Designing a nanobody against a Roadblock/LAMTOR2 protein

The target is a Roadblock/LAMTOR2 domain-containing protein from the fungus Pleurotus. The site spans a helix near its N-terminus, several strands and the adjoining loops.

Target sequence: MSTPEIDHTLSLLSSHRTVLGYVVLSRGHPHGIVRQSGVIFDGEHGRKYAIAIGKIMESVQSSLEDLSDDPNGGDEVRFLRIRTKRHEIMVSPDDKYLLAVLHDPAS

Starting nanobody: QLQLVESGGGLVQAGGSMRLSCAASGSIINYAMGWHRQAPGKQRELVAAILFGFTNYDDSVKGRFTISRDNTKNTVYLQMNSLKVEDTAVYYCARKVGLLSGDYYWGQGTQVTVSS

This is the structural model for those sequences.
Amino acid sequence: MSTPEIDHTLSLLSSHRTVLGYVVLSRGHPHGIVRQSGVIFDGEHGRKYAIAIGKIMESVQSSLEDLSDDPNGGDEVRFLRIRTKRHEIMVSPDDKYLLAVLHDPAS
Amino acid sequence: QLQLVESGGGLVQAGGSMRLSCAASGSIINYAMGWHRQAPGKQRELVAAILFGFTNYDDSVKGRFTISRDNTKNTVYLQMNSLKVEDTAVYYCARKVGLLSGDYYWGQGTQVTVSS
């Protein structure tokens, strides 16, 4: 299922040739896949990839919260970028979704 | 709540260049940002958009306009080259309300006038 808001932003990503794929996850537990594009996210491999992205985001958020001395003012991860030898993964949350984009960073 | 302040507009001769800036009062790194324009008697139209490092342009401005951003300054730019009289409009900076929202926060606009 898609909404007009999701389709508009995802269309921007799809228009860029260096984007290898994306996945949109719900923010619940467990994270559900709301939308995906790109062969890297297809099938069982894609499901494992999405789960891994969710785990990575949760680990980063938890670790940063553990550093906070302010129980009411903990920091919130807004953007995570992971460069590997093959590509780059960008992960960004909002209230409803977690967006992950896989792209080739070569110019 | 979020404030967007455009600057850099004005009068320019056809063939000239101009750079617009949009300063945001909060982080822009994880939001789609864009420039829209509204010419007299026309509907507001998207000119350029940027999300993370990915850009998209209206066909009428491709090759002439460049959107960019500086996340450390929370600022989005529109470099406009080879300006035409048809580019005359009020230019608005916009940020998506949420990462995947259909709604925008809007700036107050800056006038760009291209004279022949």
């Amino acid at each position: 299922m898609s909404t007009p808001e999701i389709d508009h932003t995802l269309s921007l990503l799809s228009s860029h040739r260096t984007v290898l794929g994306y996945v949109v996850l719900s923010r619940g537990h467990p994270h559900g896949i709301v939308r995906q594009s790109g062969v890297i996210f297809d099938g069982e491999h894609g499901r494992k990839y999405a789960i891994a992205i969710g785990k990575i985001m949760e680990s980063v958020q938890s670790s940063l919260e553990d550093l906070s001395d302010d129980p009411n003012g903990g920091d919130e991860v807004r953007f995570l970028r992971i460069r590997t030898k093959r590509h780059e993964i960008m992960v960004s949350p909002d209230d409803k979704y977690l967006l992950a984009v896989l792209h080739d960073p070569a110019s | 709540q979020l404030q967007l302040v455009e600057s850099g507009g004005g009068l320019v001769q056809a063939g000239g260049s101009m750079r617009l800036s949009c300063a945001a009062s909060g982080s822009i790194i994880n939001y789609a940002m864009g420039w829209h324009r509204q010419a007299p008697g026309k509907q507001r139209e998207l000119v350029a958009a940027i999300l993370f490092g990915f850009t998209n342009y209206d066909d009428s401005v491709k090759g002439r306009f460049t959107i960019s951003r500086d996340n450390t300054k929370n600022t989005v730019y529109l470099q406009m080259n080879s300006l035409k009289v048809e580019d005359t409009a009020v230019y608005y900076c916009a940020r998506k309300v949420g990462l995947l929202s259909g709604d925008y926060y809007w700036g107050q606009g800056t006038q760009v006038t291209v004279s022949s």

All structures here are computed models, and all binding outcomes are predictions drawn from them, not measurements. Each step makes replacements in the parent, the best design so far. Numbering runs sequentially along each chain, not by an antibody scheme.

1. What do F54Y and K96H do to the binder? Predicted affinity is lower. In the parent, F54 of CDR2 nestles among target L13, H16, V19, M90 and H103, while K96 of CDR3 only grazes the helix. The variant cannot be placed reliably, so it is only an inference that tyrosine's hydroxyl suits this partly oily pocket poorly.

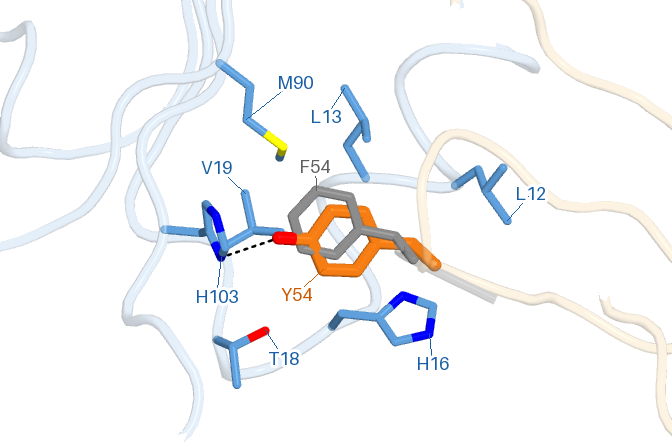
F54Y near target L13, H16, V19, M90 and H103, with the old side chain gray, the new one orange and target residues blue. Only one of the repeated predictions is pictured each time, with dashes for its possible hydrogen bonds; some don't hold up in repeat predictions, and the text doesn't count them.

2. How do the neighboring replacements G53L and T55N fare? The design scores about level with the parent, and neither is kept. Leucine reaches target M90, where glycine has no stable contact, and binder N55 forms a backbone hydrogen bond to target H16. Added contacts need not bring a predicted gain.

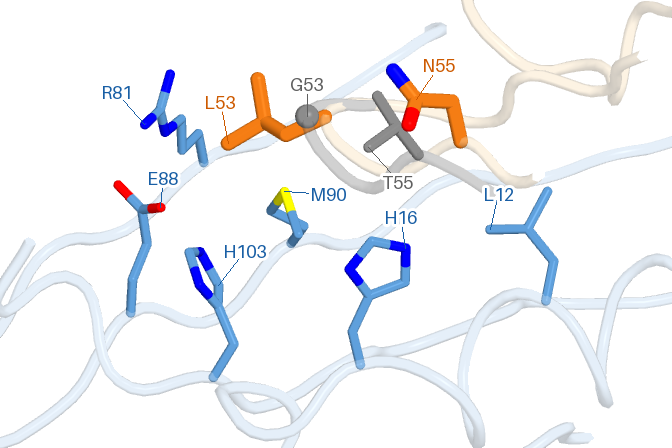
G53L and T55N near target H16, R81, E88 and M90.

3. What happens with F52T and S101K? The design is predicted to bind far worse. Binder F52 lies against target F79, M90, S92, L99 and V101, whereas S101 merely brushes target E5. No dependable pose emerges, but threonine probably leaves much of that hydrophobic surface uncovered.

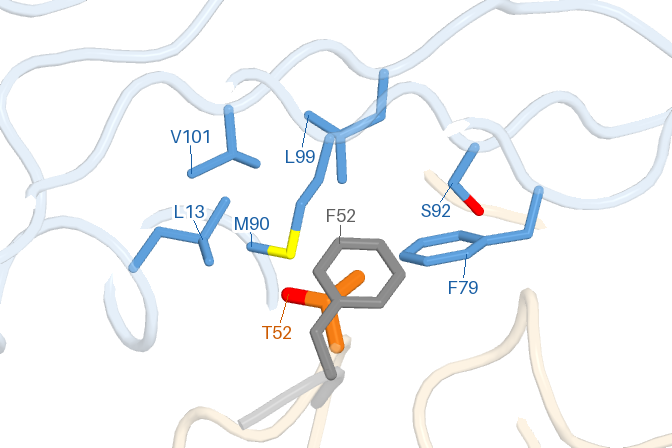
F52T near target F79, M90, S92, L99 and V101.

4. Does pairing F54V with L99Y help? Predicted affinity is much lower, and the binding geometry is uncertain. The parent's L99, in CDR3, touches target S92, D94 and L99, with a backbone hydrogen bond to D94. Tyrosine may crowd that spot, or valine may underfill the pocket around binder position 54.

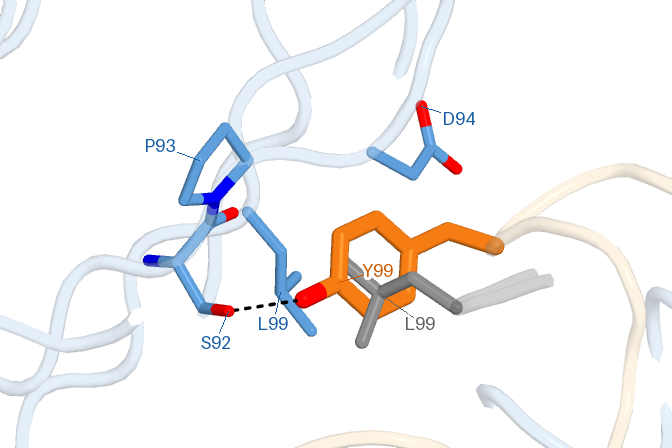
Binder L99Y near target S92, P93, D94 and L99.

5. What about L51T with F52V? This pair scores far below the parent and yields no trustworthy pose. Binder L51 ordinarily leans on target L12 and L13 in the helix, while F52 covers the strands. Shortening both side chains plausibly sacrifices buried hydrophobic surface.

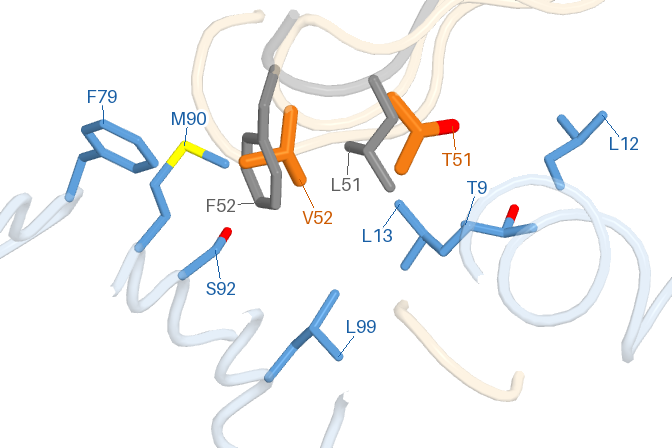
F52V and L51T near target L12, L13, F79 and M90.

6. How does the binder take F52M and L100H? It is predicted to bind much worse, with its placement unresolved. Methionine is hydrophobic but lacks the flat ring of F52. Histidine brings polarity where binder L100 meets target I6, T9, V24 and Y97. Either could be responsible.

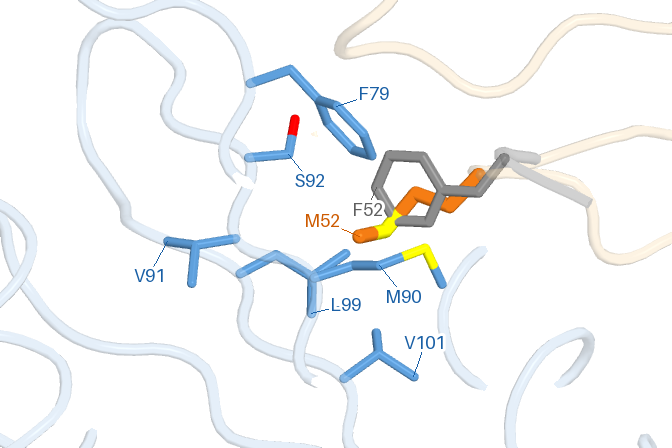
F52M near target F79, M90, S92 and V101.

7. What follows from L51M, F54I and G102K together? Predicted affinity falls far below the parent's. Binder L51 and F54 both rest on target L13, while G102 hardly reaches target E5. Branched isoleucine may be a poor substitute for a ring, but without a reliable pose the cause stays open.

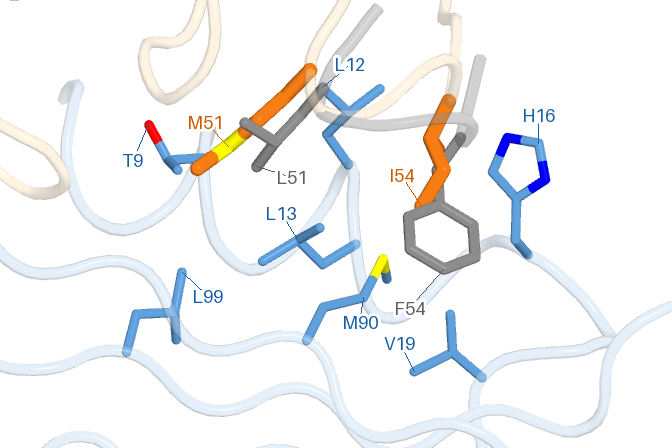
F54I and L51M near target L12, L13, H16, V19 and M90.

8. Where do I50V, F54W and S101N leave the design? It scores far below the parent, with no clear docking arrangement. Binder I50 and S101 are marginal contacts, so suspicion falls on tryptophan, which may be too bulky for the space among target L13, H16, V19 and M90.

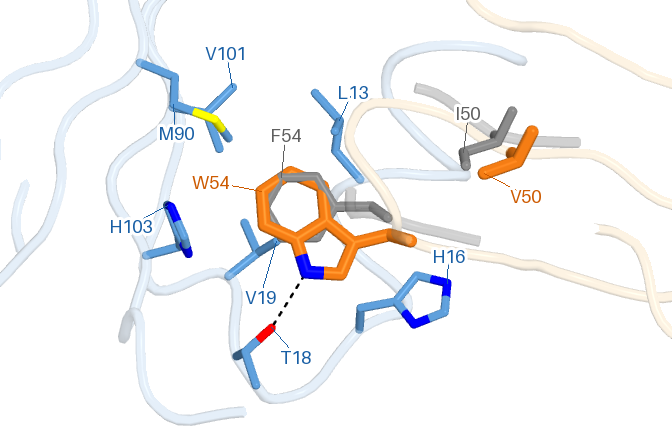
F54W and I50V, with target L13, H16, V19, M90 and H103.

9. What do L99I and G102P do in CDR3? Predicted affinity is higher, and this design becomes the parent. Binder I99 keeps the backbone hydrogen bond to target D94 and trades contact with S92 for V24, Y97 and L98. P102 makes no lasting contact, though proline may stiffen the loop. Elsewhere, binder A32 gains target T9 and binder L51 loses target L12. Neither replacement can be credited alone.

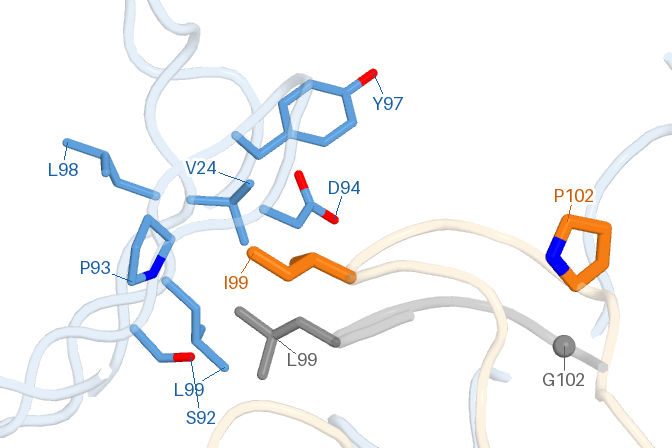
Binder L99I and G102P, with target V24, D94, Y97, L98 and L99.

10. Are Y31N and L100R useful? The design is predicted to bind worse. Binder position 31, in CDR1, loses its faint contact with target R78 and D94. Arginine retains target V24 and Y97, exchanges R35 for V34 and forms a salt bridge with D7. That bridge may not repay the cost of placing a charge against nonpolar residues.

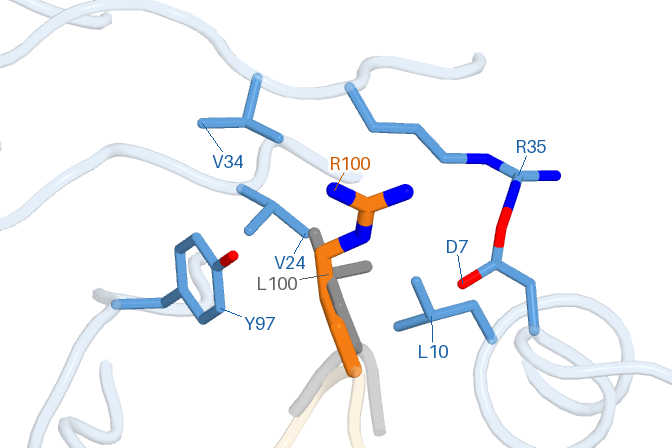
L100R near target D7, V24, V34, R35 and Y97.

11. How do F52W, G53E and N56K compare? They score above the parent, and all are carried forward. W52 keeps an aromatic face on target F79, M90 and V101. E53 adds a salt bridge to target R81, despite the like charge of nearby E88. K56 holds the contact with target L12 and adds a hydrogen bond to S11. Polar pairing around a hydrophobic center may explain the gain.

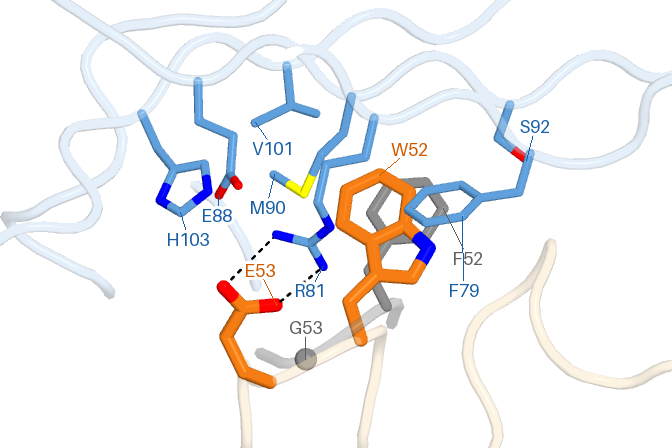
F52W and G53E near target F79, R81, E88, M90 and V101.

12. What comes of I50Y and Y104M? Predicted affinity is lower. Binder position 50 still only skims target L12, and position 104 loses its slight touch on target H8. The effect may be indirect: some contacts appear elsewhere, but binder N30 loses its backbone hydrogen bond to target S92, and A32 leaves target T9.

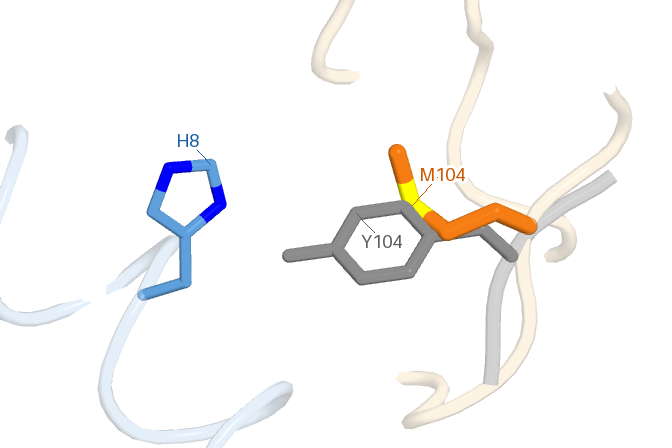
Y104M near target H8.

13. What is the effect of A32S with I99T? The design scores below the parent. Threonine forms hydrogen bonds to target T9 and S92 but gives up isoleucine's hydrophobic contacts and the backbone bond to D94. Binder S32 has no steady partner, and N30 loses its bonds to target R78 and S92. The new polar contacts apparently fail to compensate.

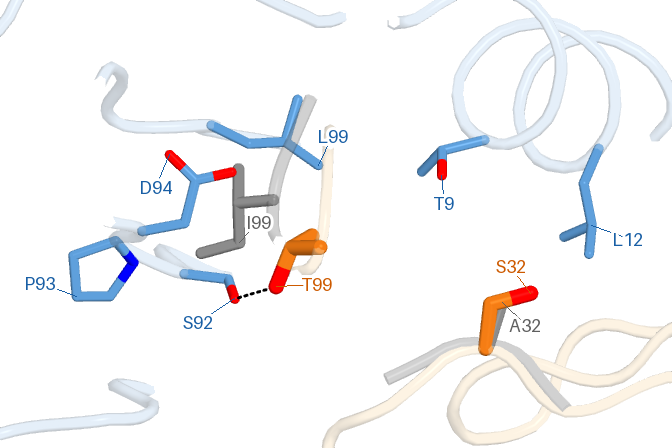
I99T and A32S near target T9, S92, D94 and L99, with the old binder overlaid on the new pose.

14. And A32S with N30G? This design is predicted to bind better and becomes the parent. Glycine surrenders the hydrogen bonds to target R78 and S92, but binder I29 and Y31 now settle against R78, I29 with a backbone hydrogen bond. S32 hydrogen-bonds to target T9. Glycine may let CDR1 reseat itself; serine's contacts evidently depend on the accompanying replacement.

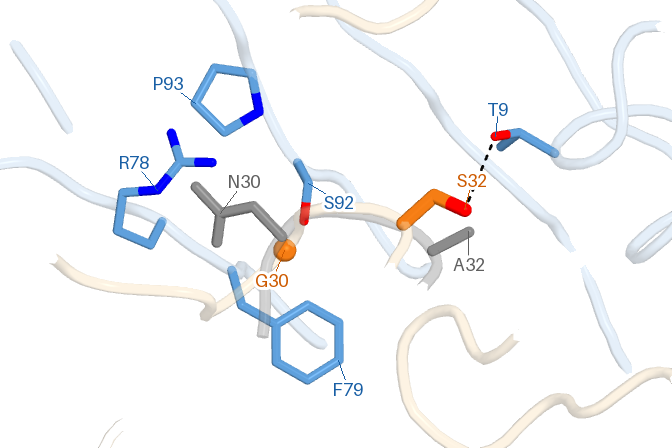
N30G and A32S near target T9, R78 and S92.

15. What do the rings of I29Y and L100F bring? Predicted affinity is far lower. Y29 abandons target R78 for F79 and a hydrogen bond to R81. F100 spreads across target I6, T9, V24, D94, Y97 and L99, while binder S32 loses T9. The rings may displace the CDR1 arrangement even as they make contacts of their own.

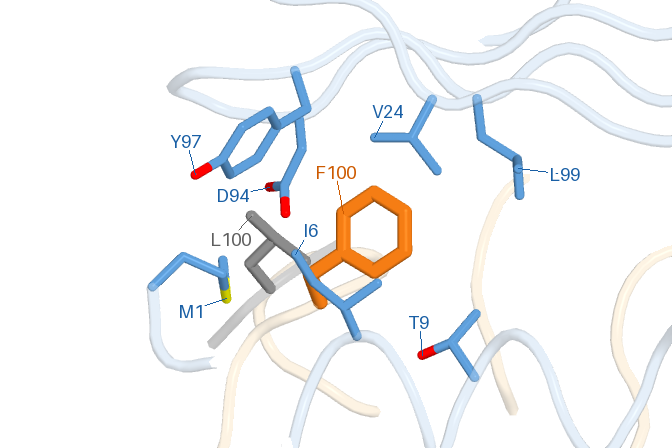
L100F near target I6, T9, V24, D94 and Y97, with the old binder overlaid on the new pose.

16. How do I29E and W52N turn out? The design is predicted to bind far worse. E29 touches target F79 and loses R78, despite their opposite charges. In this parent, W52 covers target F79, M90, V91, S92, L99 and V101 and hydrogen-bonds to S92; asparagine reaches only F79 and M90. Lost hydrophobic coverage is a likely contributor.

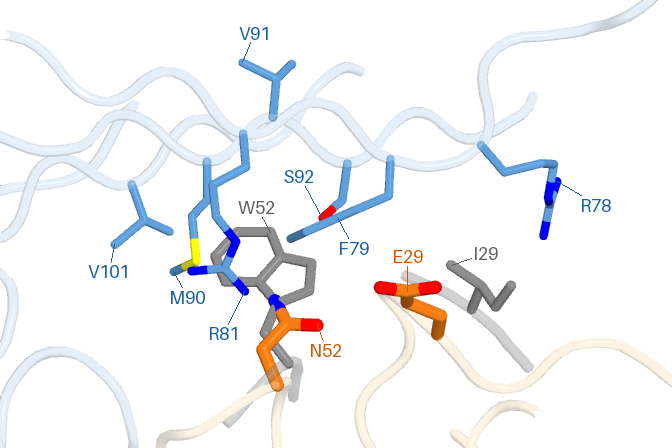
W52N and I29E near target R78, F79, M90, S92 and V101.

The best design comes from step 14 and is predicted to bind far better than the start. It carries N30G, A32S, F52W, G53E, N56K, L99I and G102P.

Final sequence: QLQLVESGGGLVQAGGSMRLSCAASGSIIGYSMGWHRQAPGKQRELVAAILWEFTKYDDSVKGRFTISRDNTKNTVYLQMNSLKVEDTAVYYCARKVGILSPDYYWGQGTQVTVSS

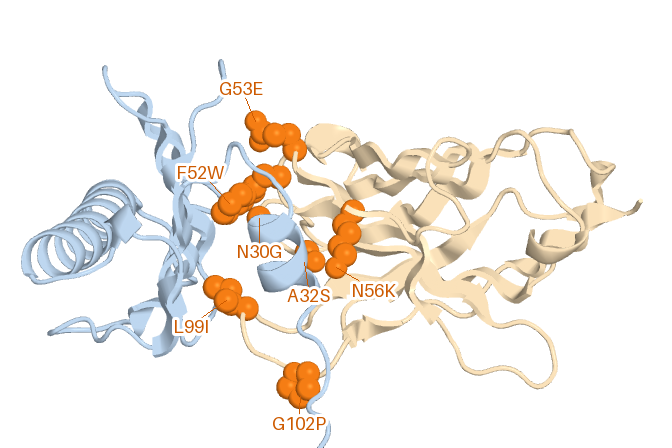
The final complex, with the target pale blue, the binder pale orange and side chains that differ from the start as orange spheres.

The predictions favor a hydrophobic core on the binder: a large aromatic at 52 over target F79, M90 and V101, phenylalanine at 54 beside target L13 and H16, leucines at 51 and 100, and isoleucine at 99 with its backbone bond to target D94. Around it, they favor binder E53, K56 and S32 paired with target R81, S11 and T9 respectively, and glycine at 30 with I29 and Y31 against target R78.

They disfavor nonaromatic residues at 52, any tested departure from phenylalanine at 54, polar or aromatic residues at 99 and 100, and replacements that pull position 29 off target R78. Because replacements always come in groups here, each single-position preference remains an inference.